# Mutations in a minibinder against U-scoloptoxin(16)-Er1a

The target was U-scoloptoxin(16)-Er1a from *Ethmostigmus rubripes*.

Target sequence: AEGVKKAGQHKDAELCLGSDGLGHRLDEFWYNDDMCQRFLCFKDDEGIMYEQIANCPIAIAEGDCTLKPGTKGHYPDCCPAVECPPEDQKKRKFKRKCFLVNILTTLLTKLVKNLKKNQQ

Starting binder sequence: NNGEVKLYTDTVKFPDGSELKLDMLVWGDQIMLMLYLNGRMLAEETVNTEEAESEEEVEKLLEEAMEKIKEKVLQ

Computed backbone of the complex, before any changes:
């Protein structure tokens, strides 16, 4: 790679000031693995930037279920998980473990953008 | 009864320092969405997913519930 091409390829990335005090690219996730959190900055049509934070679900394990620590890695893999006996495995509607967390993020992002439009 | 109840939480912080939180409580075939502003509940909606056969159908139910939440907030 040529030095001039490297210097020009990504120098104009948009940055958002995160709650950690650092600049982060818009529309890219970043993580706090110690707290097992996922962050996202997004921008509305008027240029206002928002920080969105996804936290591990709070789960209650009762009866024959147990609470297991999460694995090393990024949200949501690092979240504690409830493991239960396998009697309900065949009625699972949600095959992907990220489905609910991703839909929640999408629902809230859309609501924020819609509320700002109506306040105008 | 035995089992699992999960409360998923996602939060957006506004430039003025206020905080909008969307909680999703999942138990059995029920999903409750609860919207808070600075810790005060503004609206909630519950959906039943018993008859949903796919993630796409669940997503549609949740989107419809969010429209109802939005209508309650904008009144």
């Amino acid at each position: 790679a040529e030095g001039v091409k490297k210097a020009g390829q990504h120098k104009d990335a948009e940055l958002c000031l995160g709650s950690d005090g650092l600049g982060h690219r818009l529309d890219e996730f970043w993580y706090n693995d110690d707290m097992c959190q996922r962050f996202l900055c997004f921008k509305d049509d008027e240029g206002i930037m928002y920080e969105q934070i996804a936290n591990c679900p709070i789960a209650i394990a009762e009866g024959d279920c147990t609470l297991k620590p999460g694995t090393k890695g990024h949200y949501p893999d690092c979240c504690p998980a409830v493991e239960c006996p396998p009697e309900d495995q065949k009625k699972r509607k949600f095959k992907r473990k990220c489905f609910l967390v991703n839909i929640l993020t999408t629902l809230l992002t859309k609501l924020v953008k819609n509320l700002k439009k109506n306040q105008q | 009864n035995n089992g699992e109840v999960k409360l998923y939480t996602d939060t957006v912080k506004f430039p003025d320092g206020s905080e909008l939180k969307l909680d999703m409580l999942v138990w059995g075939d029920q999903i409750m969405l609860m919207l808070y502003l600075n810790g005060r509940m503004l609206a909630e909606e519950t959906v039943n997913t018993e008859e949903a056969e796919s993630e796409e159908e669940v997503e549609k139910l949740l989107e419809e519930a969010m429209e109802k939440i939005k209508e309650k907030v904008l009144q």

All structures, and every verdict on how a mutation affected binding, were computed rather than measured.

## Leu22 to Phe

Versus the parent, here the starting design, the Leu22 to Phe mutant was predicted to be a far weaker binder. Leu22, on the binder's second strand, had rested against Leu104 and Leu108 of the target's helix. The mutant could not be placed reliably on the target, so its contacts were uncertain. The larger, rigid ring may not have fitted a space that suited leucine. Leu22 was retained.

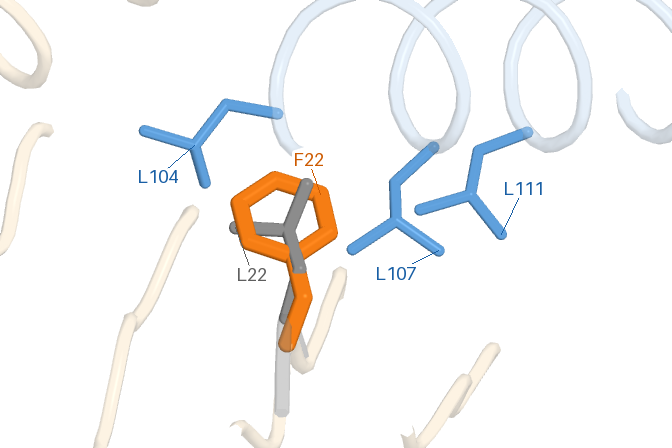
Leu22 to Phe near target Leu104, Leu107 and Leu111, with the parent overlaid on the mutant's pose, the old side chain in gray, the new one in orange and target residues in blue. Throughout, dashed lines are the polar contacts of just the one model drawn; the text counts only contacts that most of the models share.

## Glu55 to Leu

Our model estimated that changing Glu55 to Leu diminished binding. Glu55, in the binder's helix, had formed a salt bridge with target Arg96 while lying against target Phe99. Leucine still reached the phenylalanine but could not pair with the arginine, and nearby binder Val58 lost touch with target Phe99. Losing the charge pair was the likeliest cost, and the mutation was dropped.

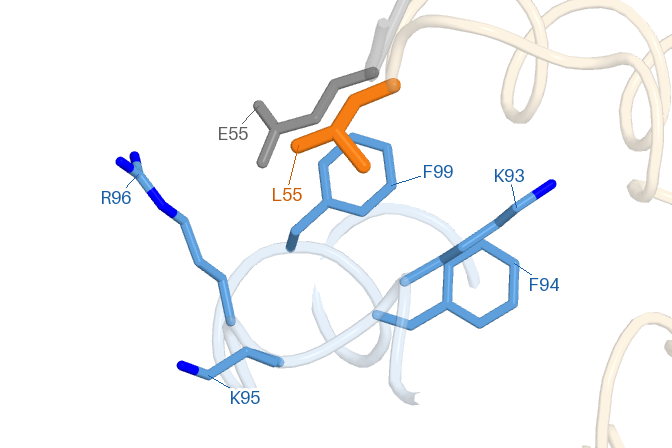
Glu55 to Leu, with target residues including Arg96 and Phe99.

## Val58 to Tyr

When the Val58 to Tyr mutant was set against the parent, its predicted binding was about the same. In the binder's helix, valine had touched target Phe94 and Phe99, and tyrosine extended this to Leu100. However, the backbone hydrogen bond from binder Thr9 to target Asn55 disappeared, as did the contact of binder Glu59 with target Ile103. Gains and losses may have cancelled, and Val58 stayed.

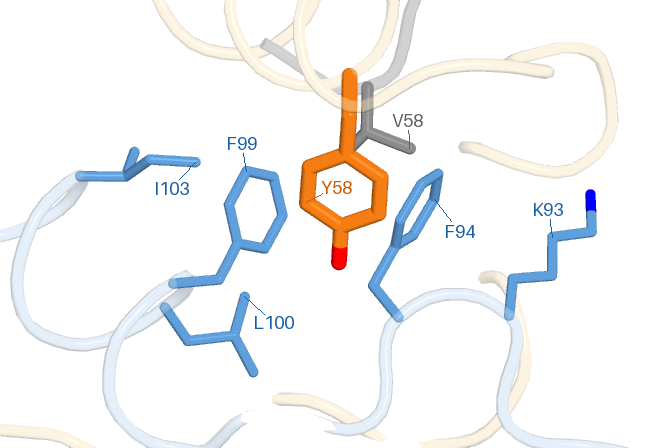
Val58 to Tyr, with target residues including Phe94, Phe99 and Leu100.

## Ile31 to Val

The Ile31 to Val mutant was expected to bind about as well as the parent. Ile31, on the binder's third strand, had only grazed target Phe94, and the shorter valine made no consistent contact with the target. So marginal a contact was probably worth little. The parent was kept.

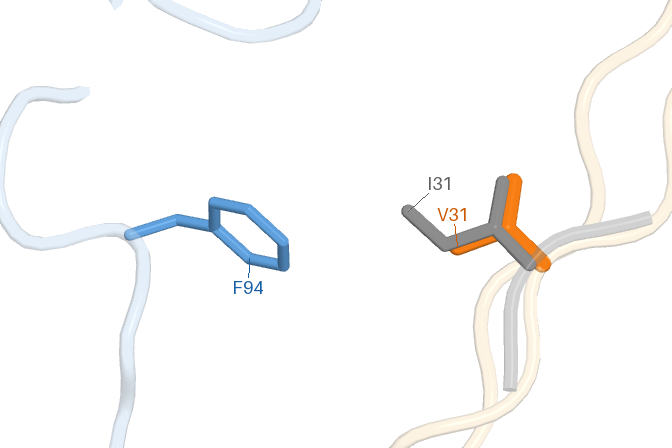
Ile31 to Val beside target Phe94.

## Trp27 to Tyr

Our model estimated that changing Trp27 to Tyr boosted binding slightly. Tryptophan at this second-strand position had no lasting contact with the target, and the smaller, more polar tyrosine only brushed target Glu62. These contacts did not explain the gain. The mutant became the parent.

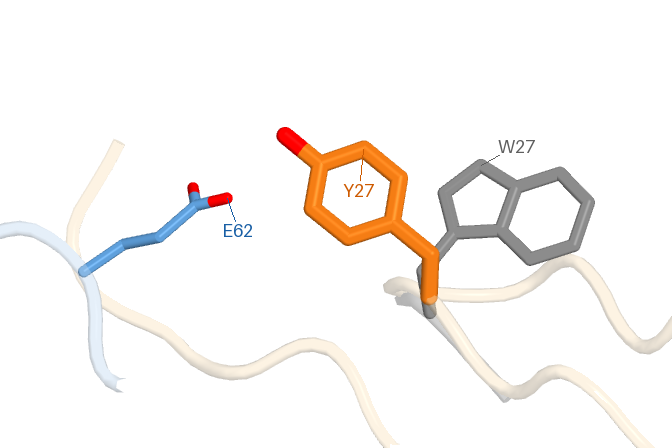
Trp27 to Tyr beside target Glu62.

## Ile31 to Tyr

Set against the new parent, the Ile31 to Tyr mutant showed similar computed binding. Where isoleucine had skimmed target Phe94, tyrosine settled against target Leu100, while binder Met24 lost contact with target Leu104. Since neither a smaller nor a larger residue had shifted the prediction, position 31 appeared tolerant. Isoleucine remained.

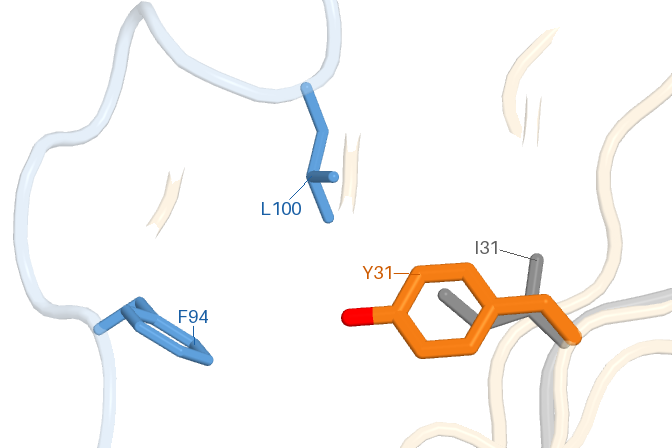
Ile31 to Tyr, with target Phe94 and Leu100.

## Asn2 to Lys

Versus the parent, the Asn2 to Lys mutant was predicted to be about an equally good binder. Asn2, in the binder's N-terminal loop, had lightly touched target Cys65, and lysine made a similarly faint contact with target Glu62. Opposite charges can attract, but these formed no salt bridge, perhaps because a chain end tends to be mobile and exposed to water. The mutation was not kept.

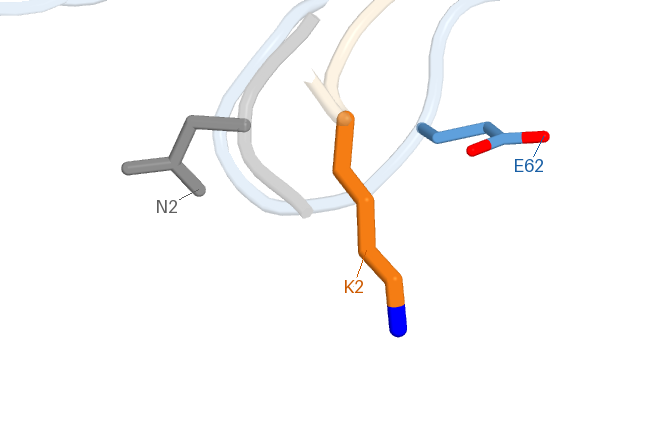
Asn2 to Lys near target Glu62, with the parent overlaid on the mutant's pose.

## Asp10 to Val

By our model's estimate, changing Asp10 to Val strengthened binding. Position 10 lay on the binder's first strand, which paired with a target strand, and its side chain sat between that strand and the target's helix. Aspartate had hydrogen-bonded to target Gln52 and Thr105, but was also pressed against the nonpolar Ala54 and Leu104. Valine gave up those bonds and nestled among target Gln52, Ala54, Leu104 and Leu108.

Stripping water from a carboxylate is costly, and the hydrogen bonds may not have repaid that cost in such hydrophobic surroundings. Valine carries no charge, and its branched side chain also favors a strand conformation. The predicted gain came even though binder Tyr8 lost contact with target Val101, and binder Glu59 with target Phe99. This mutant became the parent.

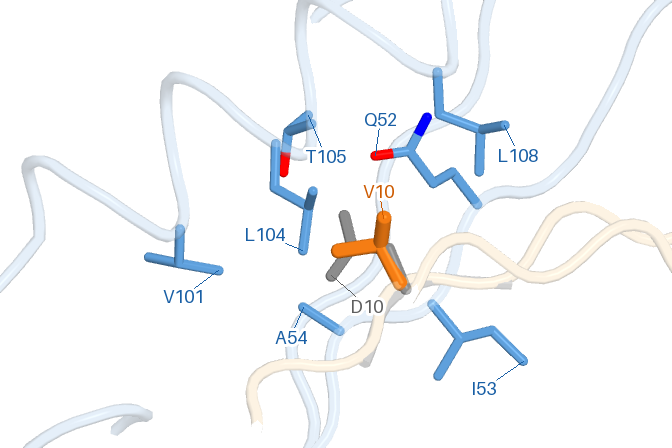
Asp10 to Val, with target residues including Gln52, Ala54, Leu104, Thr105 and Leu108.

## Lys6 to Val

The Lys6 to Val mutant was compared with the parent, and its predicted binding was slightly superior. Lys6, also on the first strand, had lain across target Pro57 and Ala59, with its positive charge close to that of target Arg92. Valine preserved the contacts with proline and alanine. The small gain plausibly came from relieving charge repulsion, perhaps helped by valine's preference for strands. Val6 was carried forward with Val10 and Tyr27.

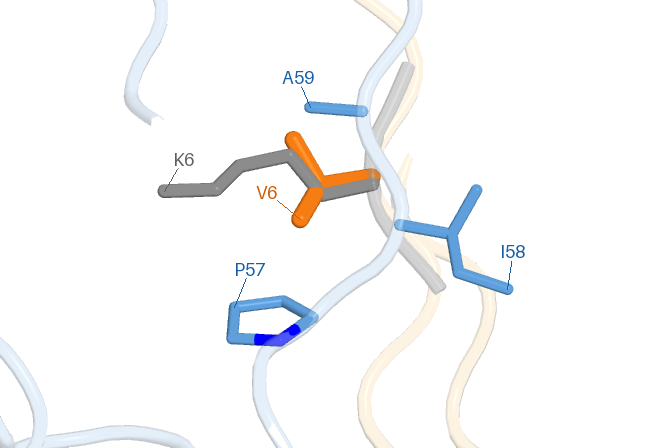
Lys6 to Val, with target Pro57, Ile58 and Ala59.

## Met24 to Phe

The Met24 to Phe mutant was expected to be roughly as good a binder as the parent. Met24, on the second strand, had contacted Leu100 and Leu104 of the target's helix, and phenylalanine reached Ile103 as well. There seemed to be room for a ring here, unlike at position 22, but methionine may already have covered this patch adequately. Met24 stayed.

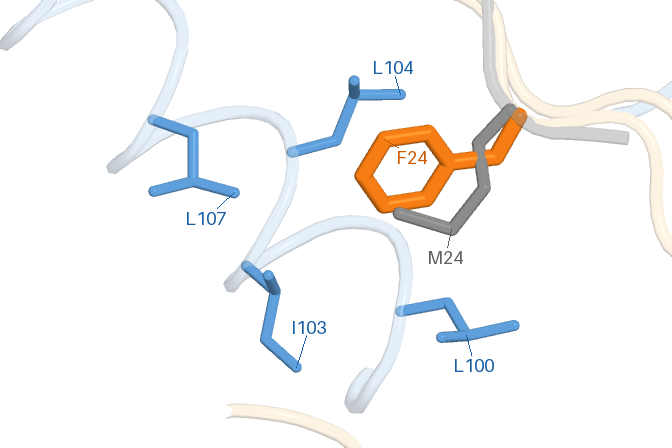
Met24 to Phe, with target Leu100, Ile103, Leu104 and Leu107.

## Glu50 to Trp

Our model estimated that changing Glu50 to Trp left binding essentially unchanged. In this binder loop, glutamate and tryptophan each made only glancing contact with target Lys93. The large ring apparently found no surface to settle on, and the parent was retained.

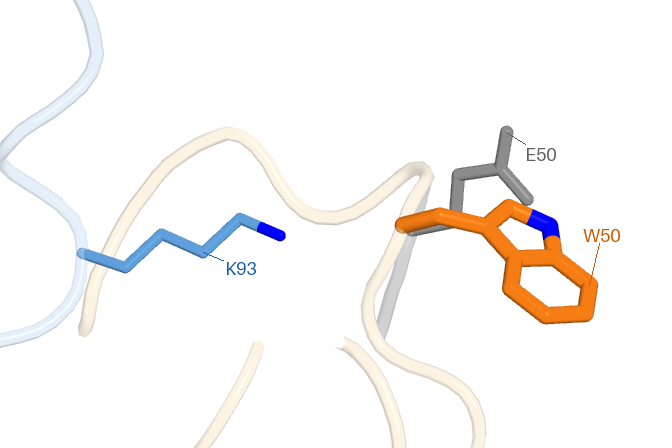
Glu50 to Trp beside target Lys93.

## Glu59 to His

Set against the parent, the Glu59 to His mutant had much the same modelled binding. Both side chains leaned from the binder's helix onto target Ile103, suggesting that this contact did not need a negative charge. A salt bridge appeared between binder Glu63 and target Lys110 without improving the overall prediction. Glu59 was kept.

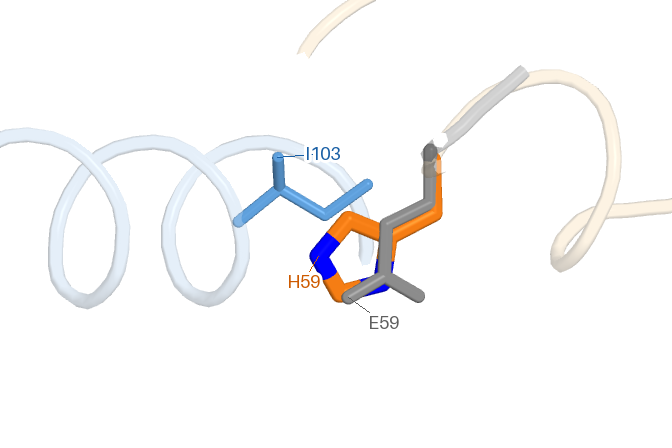
Glu59 to His beside target Ile103.

## Asn2 to Glu

Versus the parent, the Asn2 to Glu mutant was predicted to bind about equally well. Both residues only just reached target Glu62. Neither a positive nor a negative charge had mattered at position 2, consistent with a place on the fringe of the interface. Asparagine remained.

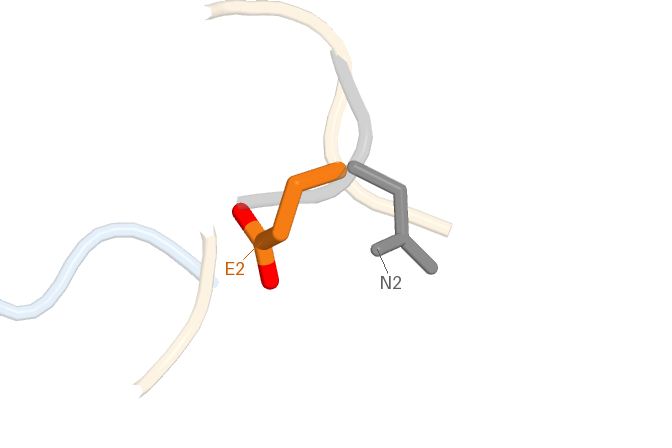
Asn2 to Glu, with no target residue near enough to be shown.

## Lys70 to Arg

Our model estimated that changing Lys70 to Arg made little difference to binding. Lys70, in the binder's helix, had rested on target Leu111. Arginine held that contact and also touched target Asn114. Both residues have a hydrocarbon stem that can lie against leucine, which may have made them interchangeable. The mutation was not adopted.

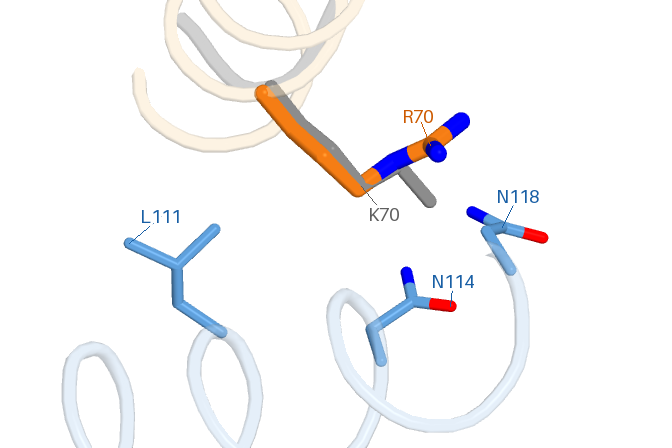
Lys70 to Arg, with target Leu111, Asn114 and Asn118.

## Thr11 to Met

When the Thr11 to Met mutant was set against the parent, its computed binding was practically indistinguishable. This first-strand position held target Ile53 through a hydrogen bond between backbones, which methionine preserved. Because that bond used only main-chain atoms, the side chain probably mattered little. Thr11 stayed.

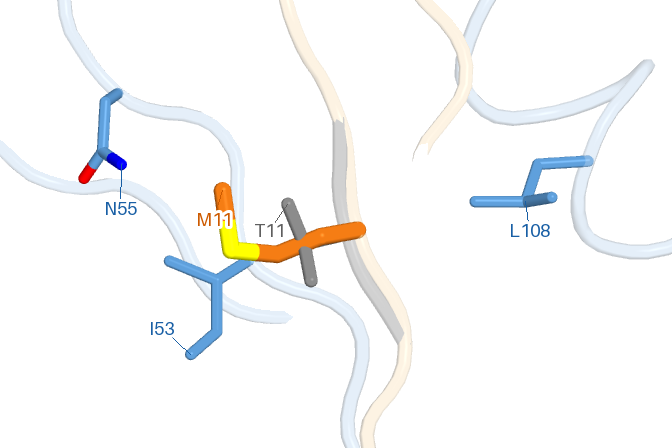
Thr11 to Met, with target Ile53, Asn55 and Leu108.

## Trp27 to Tyr, Asp10 to Val and Lys6 to Val together

The best design carried these three mutations. It was predicted to bind far better than the starting design, and its interface was modelled with confidence.

Final binder sequence: NNGEVVLYTVTVKFPDGSELKLDMLVYGDQIMLMLYLNGRMLAEETVNTEEAESEEEVEKLLEEAMEKIKEKVLQ

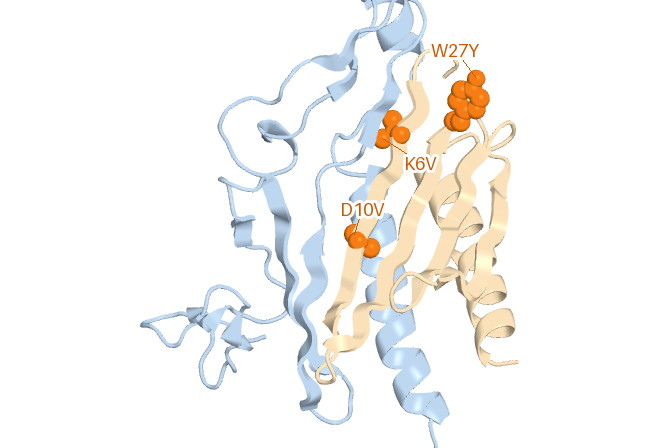
The final complex, with the target in pale blue, the binder in pale orange and the side chains that differ from the start as orange spheres.

## What the predictions favored

The predictions favored a binder that paired with the target's strands while covering the hydrophobic face of its helix. Binder Gly3, Val5, Leu7 and Thr11 made backbone hydrogen bonds with target Glu62, Ile60, Ile58 and Ile53, respectively. Along this stretch, a compact nonpolar side chain was preferred to the original charged one, clearly at position 10 and slightly at position 6. Binder Tyr8, Val12 and Phe14 added hydrophobic contacts that reached the target's helix.

That helix was also covered by binder Leu20, Leu22, Met24, Leu35, Val58, Leu62 and Met66. Aliphatic side chains served these positions, and the rings tried at 24 and 58 were tolerated without benefit. At position 55 the predictions favored glutamate, paired with target Arg96. They also leaned toward tyrosine over tryptophan at 27, for no evident structural reason.

The predictions argued most strongly against phenylalanine at 22. They also disfavored losing the salt bridge at 55, placing aspartate among nonpolar neighbors at 10 and, mildly, leaving lysine at 6 near target Arg92. The mutations tried at binder positions 2, 11, 31, 50, 59 and 70 changed little, and extra contacts alone were no reliable sign of stronger predicted binding.